The target is an NlpC/P60 domain-containing protein from bacteria.

Target sequence: MPAEIIISEAVTPEAVVTEARGWLGVPWRHQGRTRSGIDCVGLVVCVARALHLSDYDSTGYSRRAQGQGFVEHFRGNMDGIAILEARPGDVIVFADQAYPCHCGFLTERLGHPHLLHAHATRRQVIEEPYAGEWPEKIKFAFRFRHSGS

Starting minibinder sequence: QDPTVTVNLFLIMWPKVKKADNEESLEKAMKEGIKEYKKKSGIDISEEEIKDHVEYMRKVWKDHLKRKQ

The predicted pose of the binder on its target:
């Protein structure tokens, strides 16, 4: 019998979005990785852990770093996705000018794309319409390995 | 509506739409993006569903123009 039915172990995009939404309202904290405080990379790490997708975590980044450590976190654990192929549940990495410095989950609500992210200025995890400053800052997209395949 | 269609159509349209500076060029950009989406995905989206996506994209475009100024 062929073992071609391996995809039953794959985590769906819907499961990723559902887990990420479980973090809404959690306070923002630099390098936070708990329900008491979480940052943008921490949200991605915690979602991956909850879904048993990865235990990888790098804390060598800063919000204002040159971007090498920040982007390498995603490249080491996730599949790079062409931006035009991104879907709900994918992680989007944003850059200010040349330096990647923020990330979040691309989601959908009520027929519109949304961004679910730990927002330093808003001091918590929020889900807001994908609009304003973020569409012009998109730089990379990543997908959890073994999700939706 | 399908969340993947919603998100992916937006992402395909946006690079074209952000270059538009008037209603005529906006309409052209959106039509080109929808055509590209249909070609790449093979998905036949309804005219009613397209209308919703176009309305949202127009709002995002208007905000983008204000931010550029």
């Amino acid at each position: 019998m062929p073992a071609e039915i391996i995809i039953s172990e794959a985590v769906t995009p819907e499961a990723v979005v559902t887990e990420a939404r479980g973090w809404l309202g959690v306070p923002w904290r630099h390098q936070g990785r708990t329900r008491s405080g979480i940052d943008c990379v921490g949200l991605v790490v915690c979602v991956a852990r909850a879904l048993h997708l990865s235990d990888y975590d790098s804390t060598g980044y800063s919000r204002r770093a040159q971007g090498q450590g920040f982007v390498e976190h995603f490249r080491g654990n996730m599949d790079g996705i062409a931006i035009l192929e991104a879907r709900p549940g994918d992680v989007i990495v944003f850059a200010d000018q040349a330096y990647p410095c923020h990330c979040g989950f691309l989601t959908e609500r009520l027929g519109h794309p949304h961004l679910l992210h730990a927002h330093a200025t808003r001091r918590q995890v929020i889900e807001e319409p994908y609009a304003g400053e973020w569409p012009e800052k998109i730089k990379f997209a990543f997908r959890f390995r073994h999700s939706g395949s | 509506q399908d969340p993947t269609v919603t998100v992916n159509l937006f992402l395909i349209m946006w690079p074209k739409v952000k270059k538009a500076d008037n209603e005529e060029s906006l309409e052209k950009a959106m039509k080109e993006g929808i055509k590209e989406y249909k070609k790449k995905s093979g998905i036949d989206i309804s005219e009613e569903e397209i209308k919703d996506h176009v309305e949202y994209m127009r709002k995002v475009w208007k905000d983008h123009l204000k931010r550029k100024q």

All structures and effects on binding are computed predictions, and none has been tested experimentally.

## Candidate 1: position 8

When asparagine 8 to glycine is modeled in the starting binder, the first template, the complex is strongly destabilized. Asn8, in helix 1, hydrogen bonds to the backbone of target Ala86, whereas the mutant cannot be placed reliably. Glycine has no side chain for this bond and may also loosen the helix.

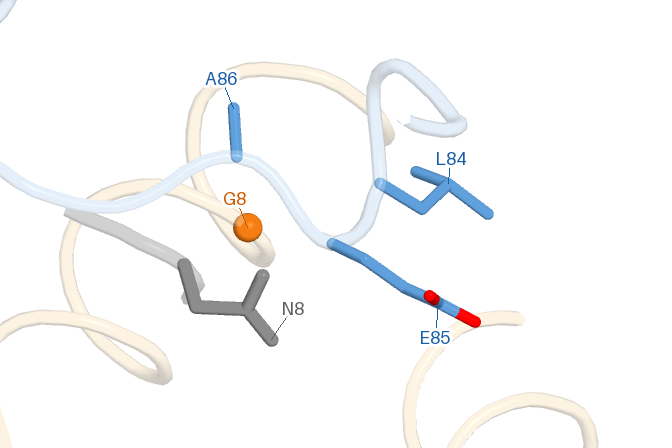
Asparagine 8 (old side chain, gray) to glycine (new residue, orange), with target Leu84, Glu85 and Ala86 (blue). Here and below, any dashes link polar atoms that lie close in one sampled model; some don't hold up in repeat predictions, and the text doesn't count them.

## Candidate 2: position 10

With phenylalanine 10 to leucine, the binder is predicted to bind far more loosely. Phe10, in helix 1, rests against target Pro113 and Tyr130, and the mutant has no dependable binding mode. Leucine is also hydrophobic, so the flat aromatic ring probably matters.

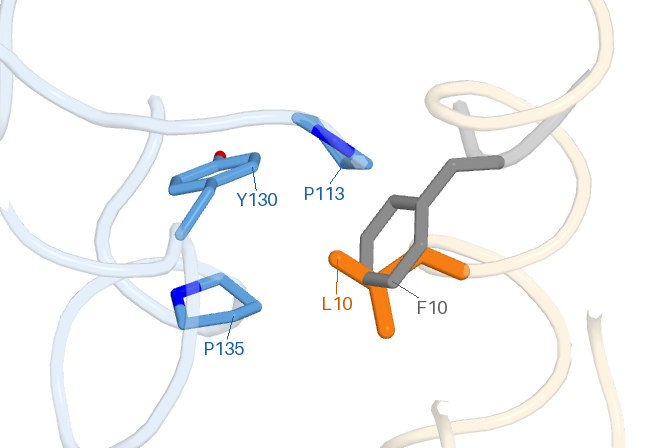
Phenylalanine 10 to leucine, with target Pro113, Tyr130 and Pro135.

## Candidate 3: position 14

Tryptophan 14 to leucine greatly weakens predicted binding. Trp14, further along helix 1, lies against target Pro135, while the mutant's placement is uncertain. Aromatic faces pair well with proline rings, an interaction that leucine presumably cannot replace.

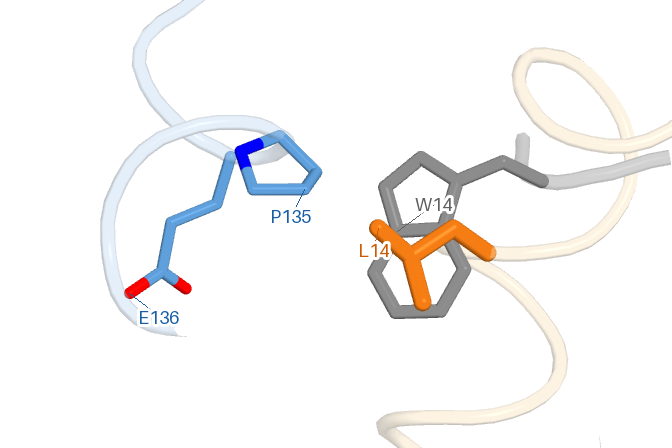
Tryptophan 14 to leucine, with target Pro135 and Glu136.

## Candidate 4: position 63

Modeling aspartate 63 to histidine substantially destabilizes the complex. Asp63, in helix 3, has no persistent target contact. His63 grazes target Gly132, and binder Arg67 gains a salt bridge to target Glu136. These gains do not explain the decline.

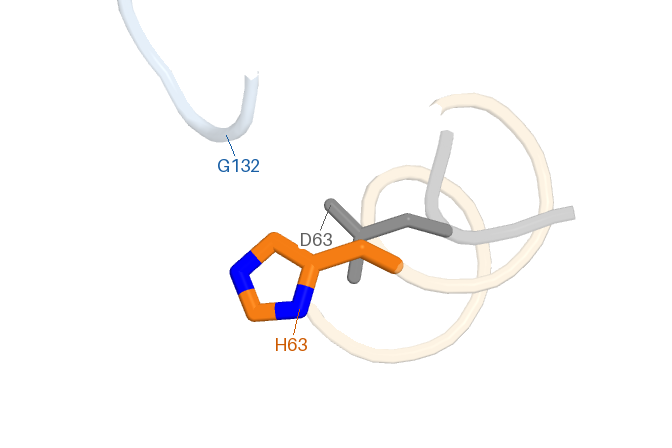
Aspartate 63 to histidine, with target Gly132.

## Candidate 5: position 11

With leucine 11 to valine, the binder is expected to hold the target much less tightly. Leu11, in helix 1, contacts target Ala86, and no reliable complex emerges with valine. The shorter, beta-branched side chain may lack reach and suit the helix less well.

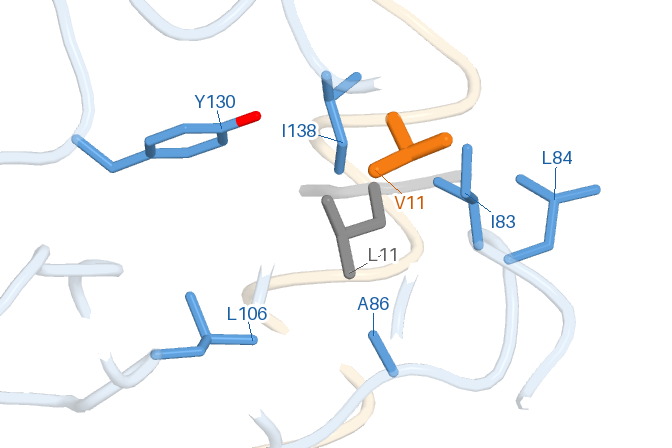
Leucine 11 to valine, with target Ile83, Leu84, Ala86, Leu106, Tyr130 and Ile138.

## Candidate 6: position 67

Arginine 67 to glutamine sharply reduces predicted binding. Arg67, in helix 3, lies along target Gly132 and Glu133, whereas the mutant cannot be positioned with confidence. This acidic stretch plausibly favors a long, positive side chain over a shorter, neutral one.

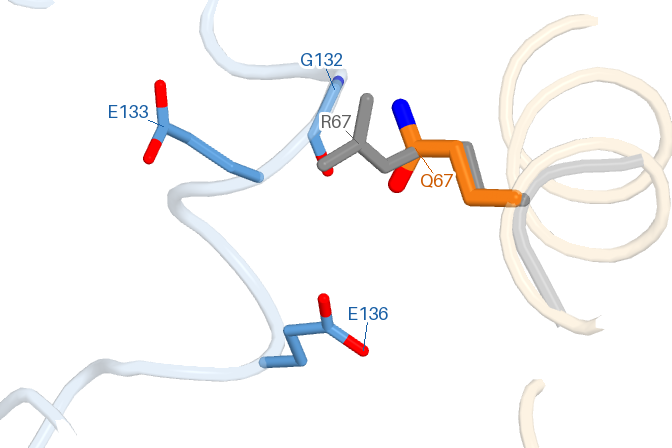
Arginine 67 to glutamine, overlaid on the template's pose, with target Gly132, Glu133 and Glu136.

## Candidate 7: position 63

When aspartate 63 to arginine is modeled, the complex is much less stable. Although Asp63 makes no lasting target contact, the mutant lacks a well-defined binding mode. The contacts offer no explanation, but the losses with both histidine and arginine could reflect a role for aspartate within the binder.

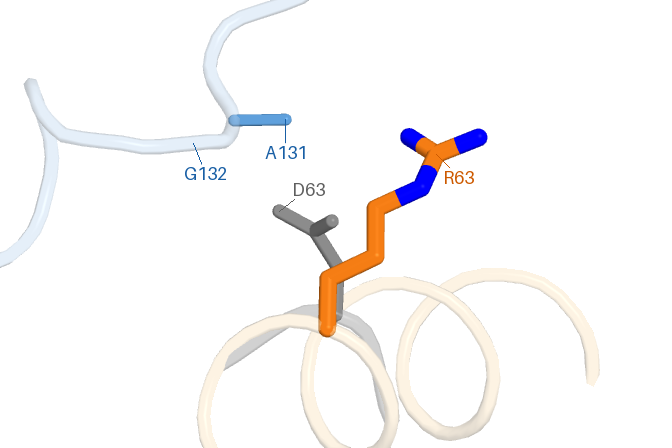
Aspartate 63 to arginine, with target Ala131 and Gly132.

## Candidate 8: position 6

With threonine 6 to glutamine, predicted binding is far looser. Thr6, in helix 1, fits against target Glu108, Gly111 and His112. Gln6 retains only Gly111, and binder Val7 loses target Arg87, suggesting that a compact residue fits this turn better.

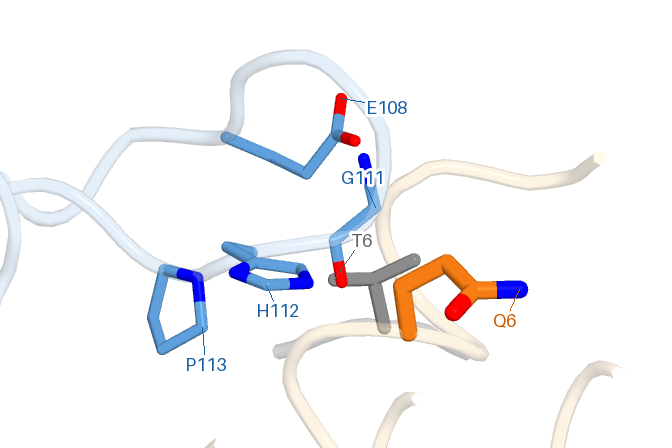
Threonine 6 to glutamine, with target Glu108, Gly111, His112 and Pro113.

## Candidate 9: position 14

Tryptophan 14 to phenylalanine improves predicted binding. Phe14 keeps the contact with target Pro135 and adds Glu136, while binder Asp63 gains a hydrogen bond to the backbone of target Gly132. The smaller ring may seat better while preserving the aromatic face that leucine lacks. This candidate becomes the template.

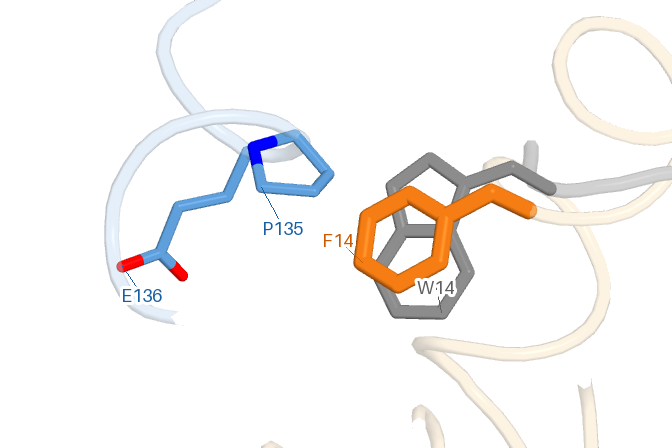
Tryptophan 14 to phenylalanine, with target Pro135 and Glu136.

## Candidate 10: position 8

When asparagine 8 to glutamine is modeled, the complex is stabilized. Gln8 keeps the backbone hydrogen bond to target Ala86 and also bonds to the backbone of Glu85 while resting against that residue, probably because its amide reaches further.

Binder Thr4 and Thr6 gain contacts with target Arg87 and Gly111, respectively. Meanwhile, binder Val7 loses target Arg87, Leu11 loosens from target Ala86, and Asp63 loses its bond to target Gly132. This candidate, carrying Gln8 and Phe14, becomes the template.

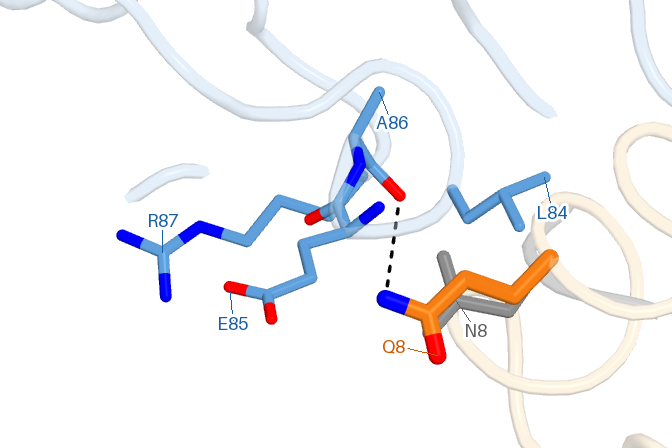
Asparagine 8 to glutamine, with target Leu84, Glu85, Ala86 and Arg87.

## Candidate 11: position 14

With phenylalanine 14 to aspartate, the binder is predicted to bind much more weakly. The ring that covers target Pro135 and Glu136 is gone, and no dependable placement results. Aspartate offers little nonpolar surface and may repel the glutamate.

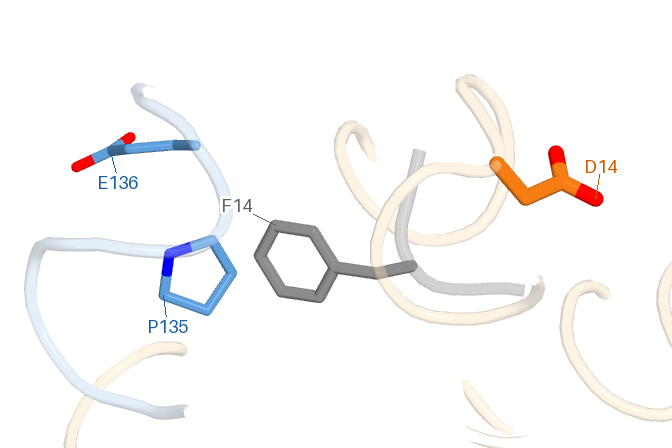
Phenylalanine 14 to aspartate, overlaid on the template's pose, with target Pro135 and Glu136.

## Candidate 12: position 11

Leucine 11 to proline severely weakens computed binding. Leu11 only brushes a hydrophobic target patch formed by Ile83, Leu84, Ala86, Leu106, Tyr130 and Ile138, yet the mutant yields no convincing complex. Proline lacks a backbone amide hydrogen and probably distorts helix 1.

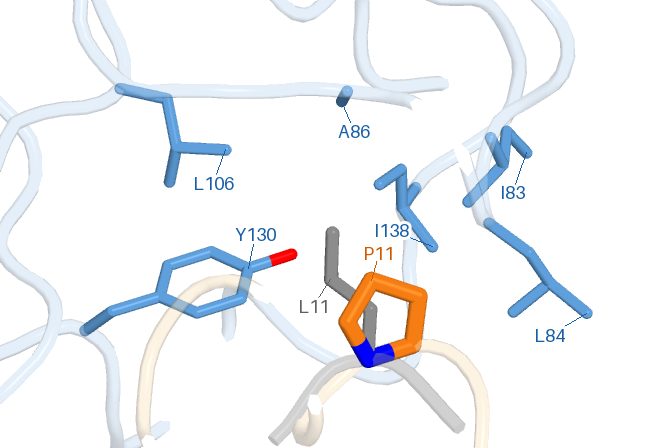
Leucine 11 to proline, overlaid on the template's pose, with target Ile83, Leu84, Ala86, Leu106, Tyr130 and Ile138.

## Candidate 13: position 11

Modeling leucine 11 to methionine leaves the complex about as stable as before. Where leucine makes glancing contact, Met11 settles against target Ile83, Leu106, Tyr130 and Ile138. Binder Tyr56 and Asp63 gain hydrogen bonds to the target backbone at Tyr130 and Gly132, respectively. Binder Val7 loses target Pro113, which may offset these gains, and the template keeps leucine.

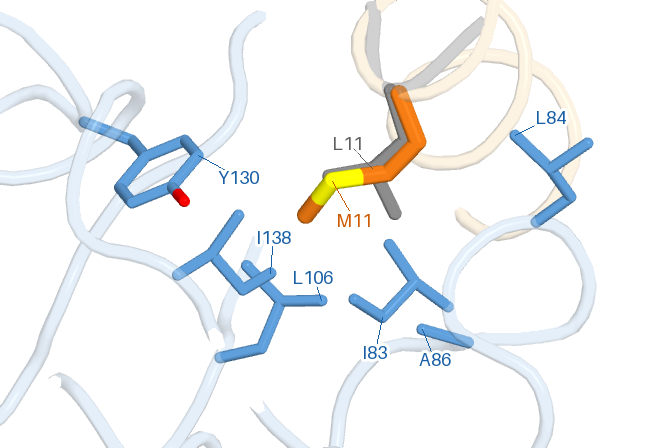
Leucine 11 to methionine, with target Ile83, Leu106, Tyr130 and Ile138.

## Candidate 14: position 15

With proline 15 to glutamine, the binder is expected to bind much like the template. Pro15, in helix 1, has no stable target contact, whereas Gln15 meets target Leu84. Binder His64 gains target Glu136, but binder Tyr56 loses target Pro113. The changes appear to balance, and the mutation is not retained.

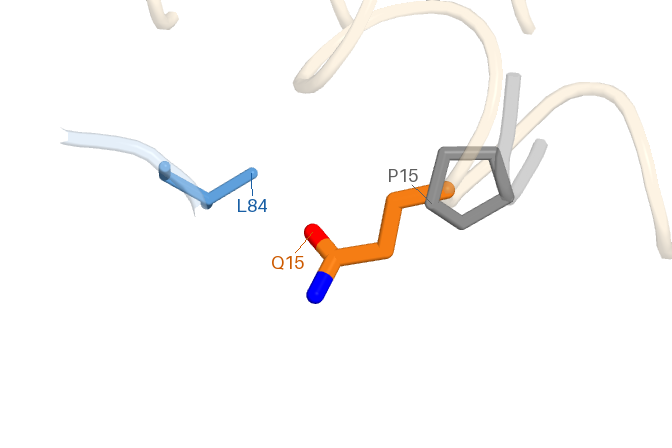
Proline 15 to glutamine, with target Leu84.

## Candidate 15: position 64

Histidine 64 to tyrosine has essentially no effect on predicted binding. His64, in helix 3, skims target Glu136, and the larger Tyr64 ring rests against it. Packing on a flexible, charged residue may add little. The template keeps histidine.

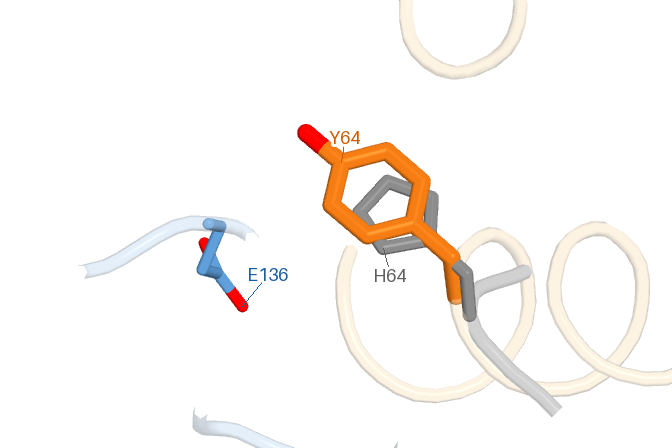
Histidine 64 to tyrosine, with target Glu136.

## Candidate 16: position 10

When phenylalanine 10 to tyrosine is modeled, the stability of the complex is largely unaffected. Tyr10 preserves the contacts with target Pro113, Tyr130 and Pro135 and adds a hydrogen bond to the Tyr130 backbone, while binder Tyr56 loses target Pro113. That loss, or the cost of desolvating the hydroxyl, may cancel the gain. Phe10 stays.

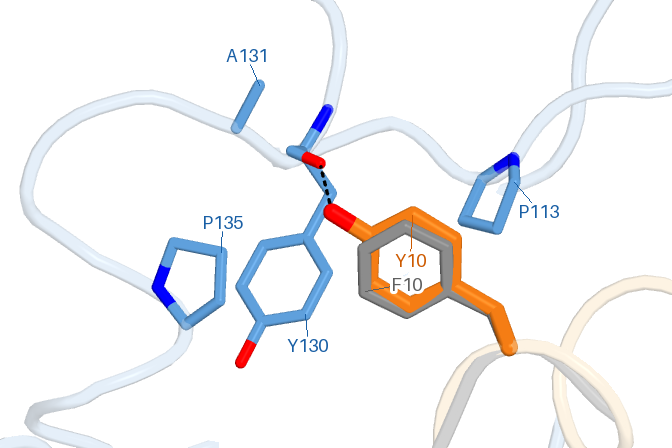
Phenylalanine 10 to tyrosine, with target Pro113, Tyr130, Ala131 and Pro135.

## Candidate 17: position 40

With lysine 40 to glycine, predicted affinity roughly matches that of the template. Lys40, in helix 2, only grazes target Leu84, and Gly40 makes no sustained contact. The position appears peripheral, and the template is unchanged.

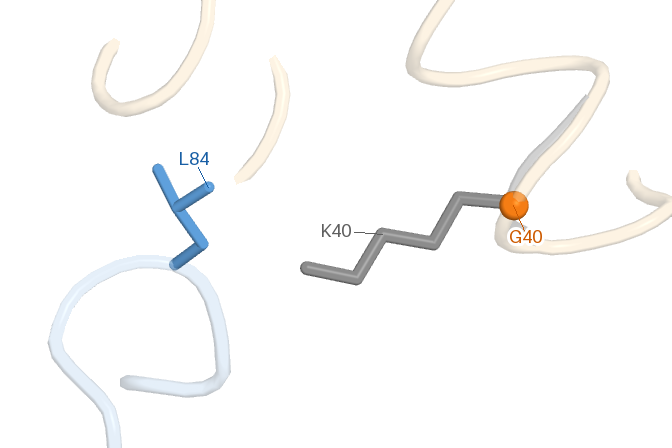
Lysine 40 to glycine, with target Leu84.

## Candidate 18: position 7

Valine 7 to glutamine greatly weakens predicted binding. Val7, in helix 1, nestles among target Pro88, Leu106 and Pro113, whereas the mutant has no reliable placement. A longer, polar side chain probably fits this nonpolar site poorly.

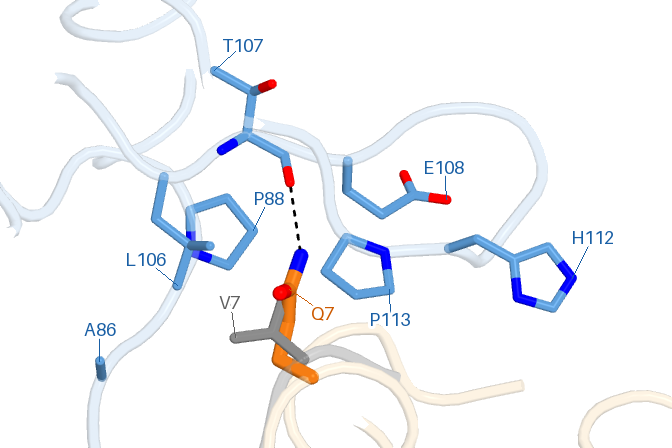
Valine 7 to glutamine, with target Pro88, Leu106, Pro113 and neighboring residues.

## Candidate 19: position 14

Modeling phenylalanine 14 to valine strongly destabilizes the complex. Packing against target Pro135 and Glu136 shrinks to a marginal contact with Pro135, and binder Tyr56 loses target Pro113. Target Glu136 gains packing and a salt bridge from binder Lys18 and a hydrogen bond from binder His64, but these apparently cannot replace the aromatic ring.

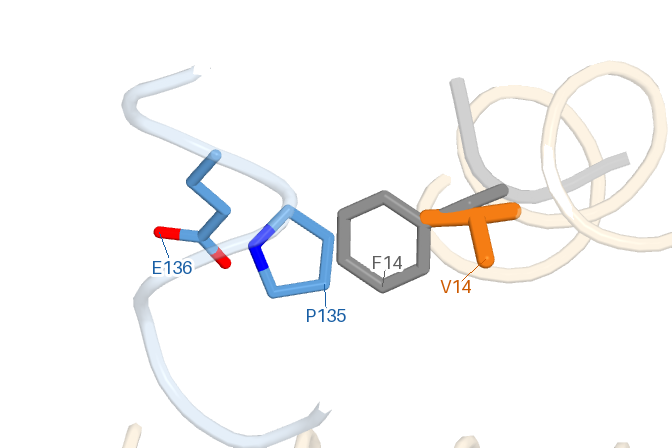
Phenylalanine 14 to valine, with target Pro135 and Glu136.

## Final design and target preferences

The best design is candidate 10, which combines asparagine 8 to glutamine with tryptophan 14 to phenylalanine. It is predicted to bind far better than the starting binder, with a confidently modeled interface.

Final sequence: QDPTVTVQLFLIMFPKVKKADNEESLEKAMKEGIKEYKKKSGIDISEEEIKDHVEYMRKVWKDHLKRKQ

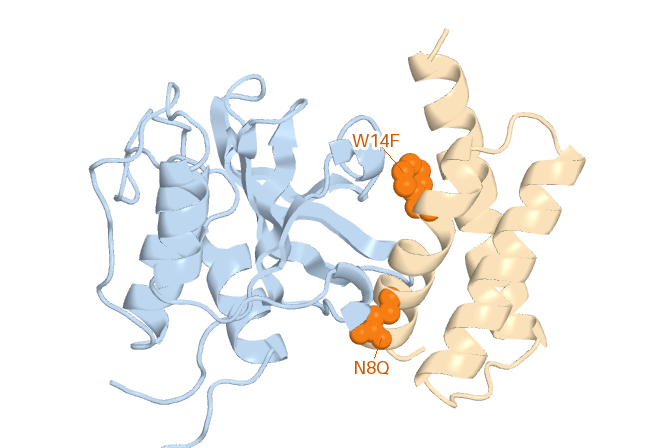
The final complex, with the target pale blue, the binder pale orange and the mutated side chains, Gln8 and Phe14, as orange spheres.

The predictions favor an interface carried mainly by binder helix 1. They prefer compact threonine at position 6 against target Glu108, Gly111 and His112, and small, nonpolar valine at 7 among target Pro88, Leu106 and Pro113. Position 8 benefits from an amide long enough to reach the backbone of both target Glu85 and Ala86. Aromatic rings suit the target's prolines: phenylalanine or tyrosine at binder position 10, and phenylalanine ahead of tryptophan at 14. Position 11 accepts leucine or methionine.

In helix 3, the predictions favor keeping Asp63 and Arg67. In the final model, binder Arg67 and Lys68 form salt bridges with target Glu136, and binder Tyr56 rests on target His112 and Pro113, although no candidate tests positions 56 or 68.

Added contacts at binder positions 10, 11, 15 and 64 bring no clear predicted benefit. The models argue against non-aromatic residues at 10 or 14, glutamine at 6, 7 or 67, glycine at 8, valine or proline at 11, and histidine or arginine at 63.